Client: Which surface of the target does this nanobody cover? The target is a type II toxin-antitoxin system RelE/ParE family toxin from the Parcubacteria group.

Target sequence: MNIIRTDDFESSFLKLPLEIQRLYSTQAKRFRENWRDPRLHIKKVRGLAHVFSFRITRRYRVLFYFQNAETAIFFDVDHRKDVYE

Starting nanobody: QVQLVESGGGSVQAGGSLRLSCAASGSISSFDRVGWYRQAPGKQRELVAAILGPRYIRYADFVKGRFTISRDNAKNTVYLQMNSLKPEDTAVYYCKATKFGISDGSGAVEYWGQGTQVTVSS

In silico complex, binder last:
């Protein structure tokens, strides 16, 4: 799976704690090898038919959509404030 | 085609408030992601706030609780309430809307407004 990262993603990524940036690299490698890897915990975003997420940790996720069968677009990464709700 | 029209910009003193509106026209019945961006002279355009789907809201760190984004689906309009304005908030503010799941090979379509000027005097 090819990965393209948007400017919005890059801006958000640089603001993450360095530990989360490091853990992202592990998860991004898994996504490239097999986006269906169960360790990614891929979910469809509630209320959106075409937007998905995968976990970096319990509190951080990457938001993405598929451009086509071979390429995913990472457009955001953020703190999941609803994890404890 | 969808067109986005921003309104509500203007000049205010520091500490003041403004409410920006972004009205959509055209055939799209809803947007999947809507947001506000800003661009000051000589700087890159930056995200201010966005709504993803029905209830996921994101703010830039510099907002620090001063701005509130909201959406009225019946009017196909998105708002930005800006309080406690500072001179550094001076910029052109742009509305952006995205529809995902476009089968034309792009995966998404994006629309931008023409922008509205916000000027905050000290």
């Amino acid at each position: 799976m090819n990965i393209i990262r948007t400017d919005d993603f890059e801006s958000s990524f640089l603001k993450l704690p360095l530990e989360i940036q490091r853990l992202y690299s592990t998860q991004a490698k898994r996504f490239r090898e097999n986006w269906r890897d169960p360790r990614l915990h891929i979910k469809k975003v509630r209320g959106l038919a075409h937007v998905f997420s995968f976990r970096i940790t319990r509190r951080y996720r990457v938001l993405f959509y598929f451009q086509n069968a071979e390429t995913a677009i990472f457009f955001d990464v953020d703190h999941r404030k609803d994890v404890y709700e | 085609q969808v067109q986005l029209v921003e309104s509500g910009g203007g000049s205010v003193q520091a500490g003041g408030s403004l409410r920006l509106s972004c009205a959509a026209s055209g055939s799209i019945s809803s947007f999947d992601r809507v947001g506000w961006y800003r661009q000051a002279p000589g700087k890159q355009r930056e995200l201010v706030a966005a709504i993803l789907g029905p209830r996921y809201i994101r703010y830039a760190d510099f907002v620090k609780g001063r701005f509130t984004i909201s959406r009225d689906n019946a009017k196909n309009t998105v708002y930005l309430q800006m309080n406690s304005l500072k001179p550094e908030d001076t910029a052109v503010y742009y509305c952006k809307a995205t529809k995902f799941g476009i089968s034309d090979g792009s995966g998404a379509v994006e629309y931008w407004g023409q922008g509205t000027q916000v000027t905050v005097s000290s």

Consultant: It covers hydrophobic and acidic side chains on the target's strands, plus a neighboring helix and loop. Numbering each chain sequentially, binder L52 and F100 rest against target F75, while binder R33 and R58 form salt bridges with target D8 and D76, respectively. None of these binders has been made or assayed; structures and outcomes alike are predictions.

Client: What about L to I at position 52 with P to A at position 54, in CDR2?

Consultant: This mutant is a poorer predicted binder. I52 keeps target F75 but loses L48, and A54 gives up proline's faint contact with target R46 and G47. The binder also shifts, and either edit could be responsible.

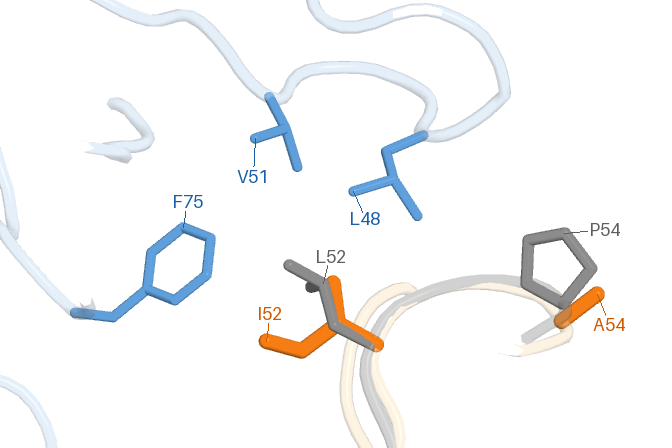
L to I at position 52 and P to A at position 54, with old side chains gray, new ones orange, and target L48, V51 and F75 blue. Only one of the repeated predictions is pictured each time, with dashes for its possible hydrogen bonds; the text follows the consensus of the predictions, so the two can differ.

Client: And D to R at position 32 in CDR1, with S to T at position 106 in CDR3?

Consultant: The pair is expected to reduce affinity sharply. In the parent sequence, D32 lies against target L48 and S106 grazes target Y65 and Q67. The mutant cannot be placed reliably, so its contacts offer no explanation.

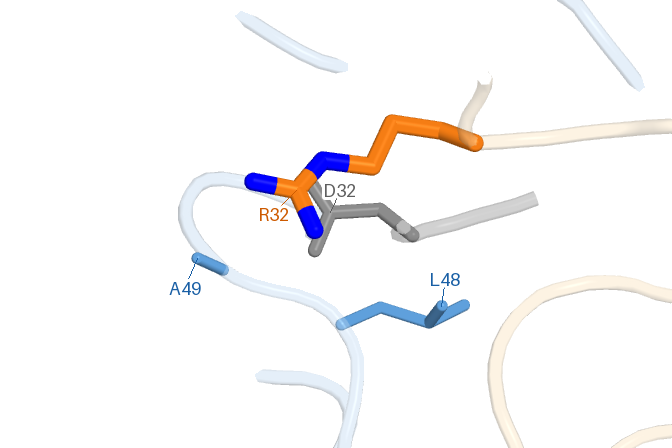
D to R at position 32, beside target L48 and A49.

Client: Y to R at position 56, with G to Y at position 107?

Consultant: These edits are predicted to diminish binding. Y56 hydrogen-bonds to target D78, whereas R56 lies against target V45 and Y84. Y107 reaches target N68, the binder moves, and its D32 leaves target L48. Neither edit can be blamed alone.

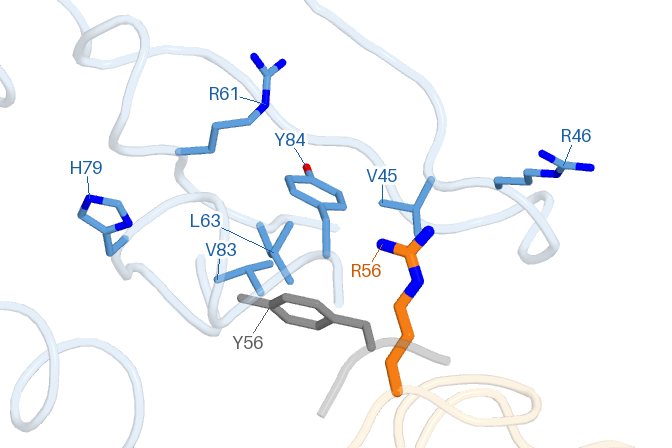
Y to R at position 56, among target residues including V45, R46 and Y84.

Client: What does R to M at position 58 do?

Consultant: It gives a much poorer predicted binder. R58, in CDR2, hydrogen-bonds to target S12 and pairs with target D76. Uncharged methionine is ill suited to either role, which probably explains why no dependable binding arrangement emerges.

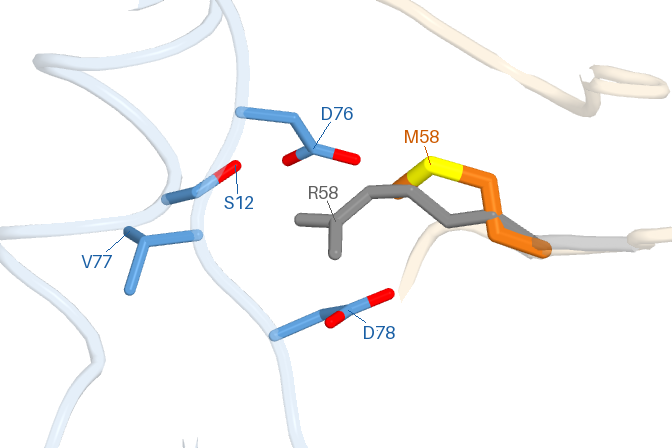
R to M at position 58, overlaid on the parent pose near target S12, D76, V77 and D78.

Client: F to L at position 100?

Consultant: That is expected to reduce affinity. The CDR3 phenylalanine spans target V51, Y65 and F75, and leucine misses V51. Salt bridges appear elsewhere, but binder Y56 loses its hydrogen bond to target D78. The larger ring seems to cover this hydrophobic patch better.

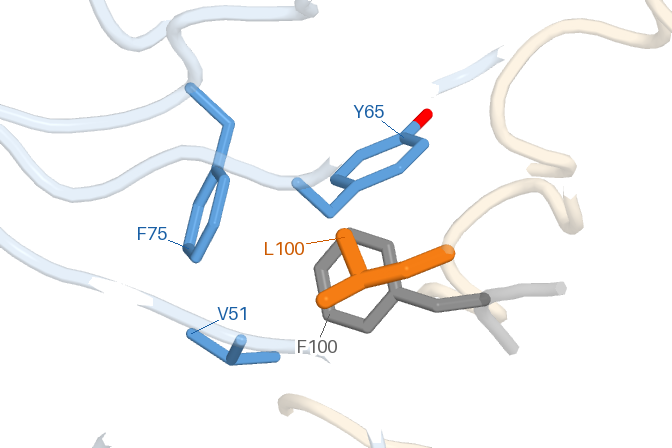
F to L at position 100, with target V51, Y65 and F75.

Client: S to D at position 106?

Consultant: It is predicted to diminish binding greatly. Serine only brushes target Y65 and Q67, yet the mutant has no trustworthy placement. Added negative charge may be unwelcome, though such light contacts leave the cause unclear.

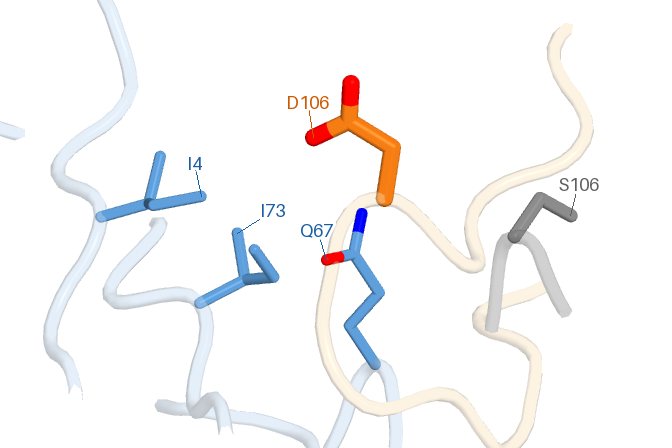
S to D at position 106, overlaid on the parent pose near target I4, Q67 and I73.

Client: And S to A at position 106?

Consultant: This is a poorer predicted binder. Alanine makes no lasting contact, and the binder shifts, separating its R33 from target F75 and breaking its Y56 hydrogen bond to target D78. The position may act through loop shape.

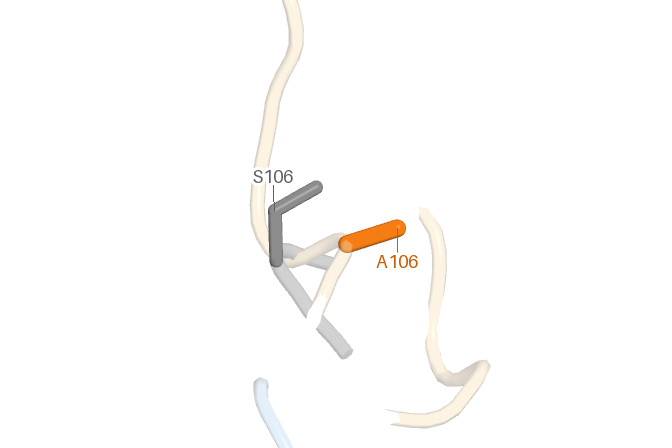
S to A at position 106, with no target residue near enough to show.

Client: R to K at position 58, with G to S at position 105?

Consultant: Predicted binding is essentially unchanged, so the parent sequence stays. Lysine preserves the bonds to target S12 and D76 and adds one to the V77 backbone. The backbone of binder S105 bonds to target Q67, while binder R33 loses target F75.

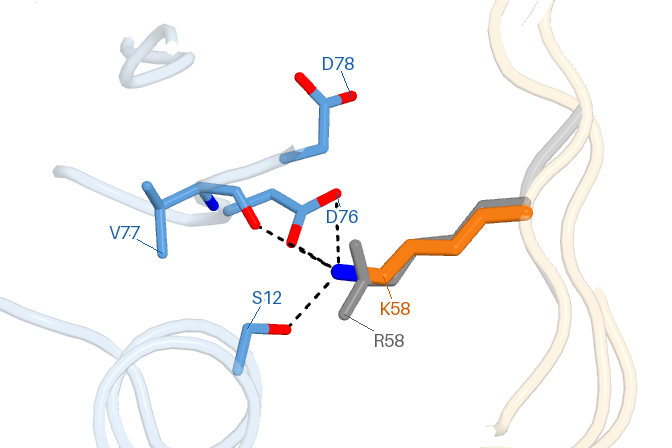
R to K at position 58, with target S12, D76, V77 and D78.

Client: A to F at position 108?

Consultant: The edit is expected to reduce affinity severely. Alanine sits against target Y65, and with phenylalanine the binder finds no convincing position. A rigid ring may be too bulky for that spot.

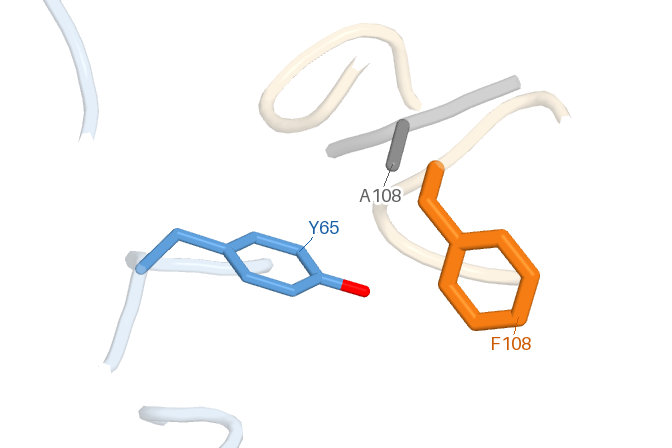
A to F at position 108, overlaid on the parent pose beside target Y65.

Client: S to G at position 103, with A to L at position 108?

Consultant: This mutant is a better predicted binder and becomes the parent sequence. Position 103 has no stable contact before or after, and L108 only skims target T6 and Y65. The binder shifts, however, forming salt bridges from its R33, E46 and K96 to target D76, K15 and D8, respectively. These may outweigh the packing lost at target L48, V51 and F75.

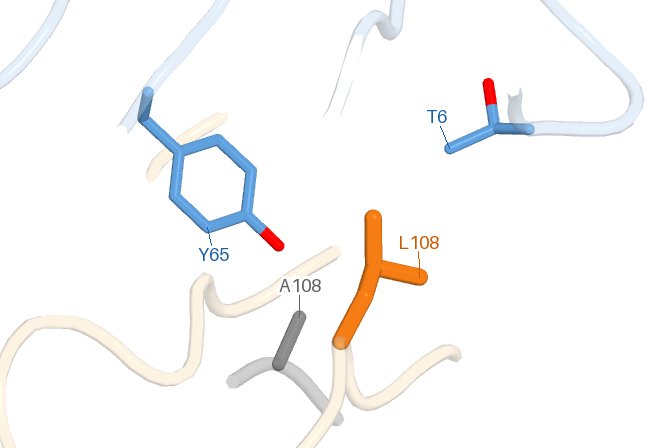
A to L at position 108, with target T6 and Y65.

Client: On that parent sequence, what about R to K at position 58 alone?

Consultant: It is predicted to boost binding and is carried forward. Lysine lacks the bond that arginine now makes to the target's V77 backbone, but keeps S12 and pairs with both D76 and D78. Engaging both carboxylates plausibly helps. The earlier neutral result suggests that the benefit depends on the surrounding sequence.

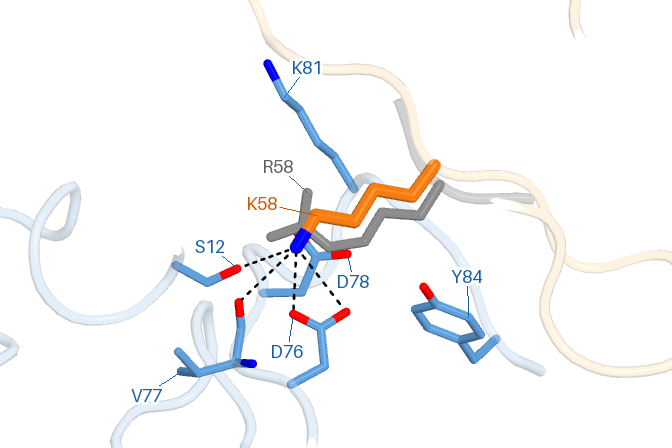
R to K at position 58, among target residues including S12, D76 and D78.

Client: L to I at position 52, by itself?

Consultant: That makes a poorer predicted binder. Both isomers touch target L48 and F75, but binder R33 loses its salt bridge to target D76, and binder Y56 loses contacts with target V45 and the R46 backbone. Branching nearer the backbone may disturb neighboring residues.

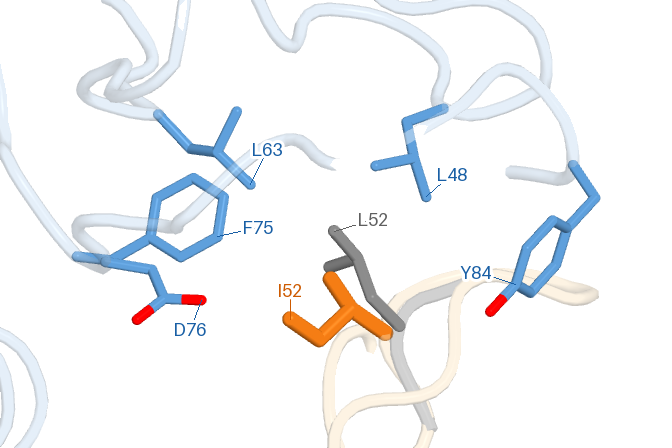
L to I at position 52, with target residues including L48, F75 and D76.

Client: S to P at position 106?

Consultant: Proline is expected to enhance affinity and joins the parent sequence. It gives up the backbone hydrogen bond that S106 now makes to target Q67, but the backbones of binder G105 and G107 gain bonds to target Q67 and Y65. Binder F100 also regains target V51. Proline may hold the loop in a useful shape, as alanine and aspartate apparently do not in the starting design.

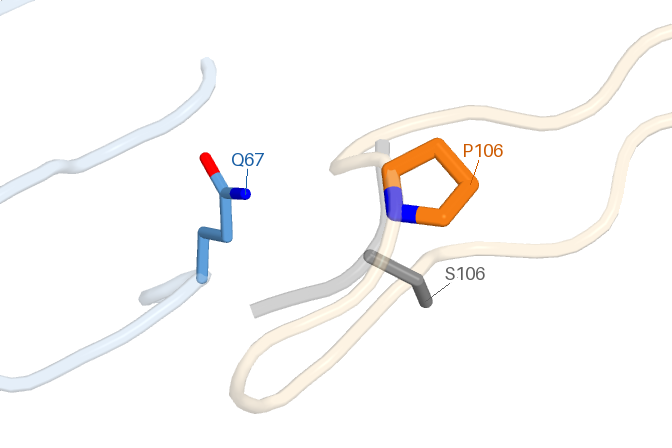
S to P at position 106, beside target Q67.

Client: Y to K at position 56, G to R at position 101 and G to N at position 107?

Consultant: Together they are predicted to diminish binding. K56 retains tyrosine's contacts with target V45, L48 and Y84, but not its hydrogen bond to the R46 backbone. R101 stays peripheral, and N107 adds contact with target I73. The lost bond may matter, but no edit is isolated.

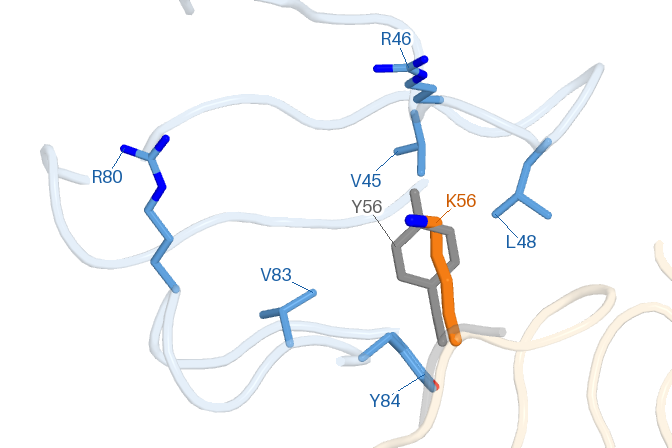
Y to K at position 56, among target residues including V45, R46, L48 and Y84.

Client: Y to R at position 56, G to L at position 101 and G to P at position 107?

Consultant: This combination is expected to enhance affinity, and all three edits are kept. R56 trades tyrosine's contacts for salt bridges with target D78 and E85 and packing against L63 and V83. P107 keeps the backbone bond to target Y65 and adds I73, while L101 hardly engages. The earlier R56 mutant lacks these salt bridges, so arginine's value probably depends on context.

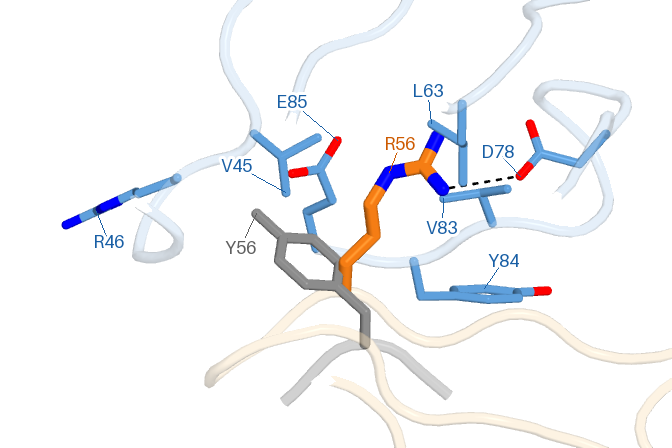
Y to R at position 56, among target residues including L63, D78, V83 and E85.

Client: D to M at position 104, P to R at position 107 and L to Y at position 108?

Consultant: The result is a far poorer predicted binder. M104 exchanges a hydrogen bond to target N68 for a backbone bond to target Q67. R107 loses proline's hold on target Y65 and I73, while Y108 still meets target T6. A disrupted CDR3 fit seems likely, with no single edit identifiable as the cause.

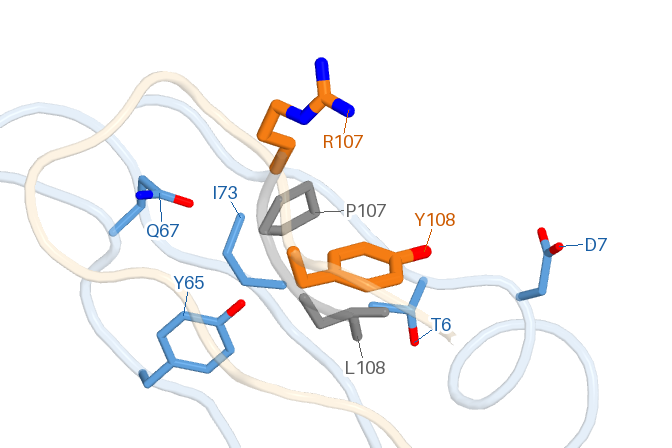
P to R at position 107 and L to Y at position 108, with target T6, D7, Y65, Q67 and I73.

Client: Which design comes out best overall?

Consultant: The one carrying R56, K58, L101, G103, P106, P107 and L108. It is a far better predicted binder than the start, with a confidently modelled interface.

Its sequence: QVQLVESGGGSVQAGGSLRLSCAASGSISSFDRVGWYRQAPGKQRELVAAILGPRRIKYADFVKGRFTISRDNAKNTVYLQMNSLKPEDTAVYYCKATKFLIGDGPPLVEYWGQGTQVTVSS

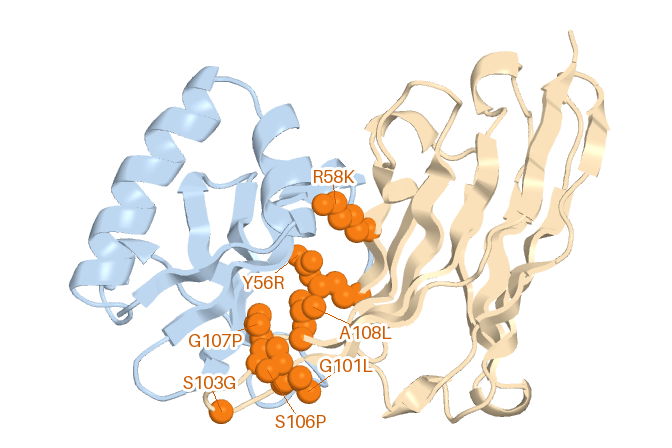
The whole final complex, with the target pale blue, the binder pale orange and side chains that differ from the start as orange spheres.

Client: What does this target want from a binder?

Consultant: The predictions favor positive side chains facing its acidic residues: binder R33 and K96 at target D8, binder R33 and K58 at target D76, and binder R56 at target D78 and E85. On the hydrophobic patch, they favor leucine at 52 against target L48 and F75, and phenylalanine at 100 across target V51, Y65 and F75. Near target Y65 and Q67, they favor a CDR3 that bonds through its backbone, with proline at 106 and, alongside other edits, at 107.

They disfavor removing the charge at 58, isoleucine at 52, leucine at 100, aspartate or alanine at 106, and probably aromatic bulk at 108.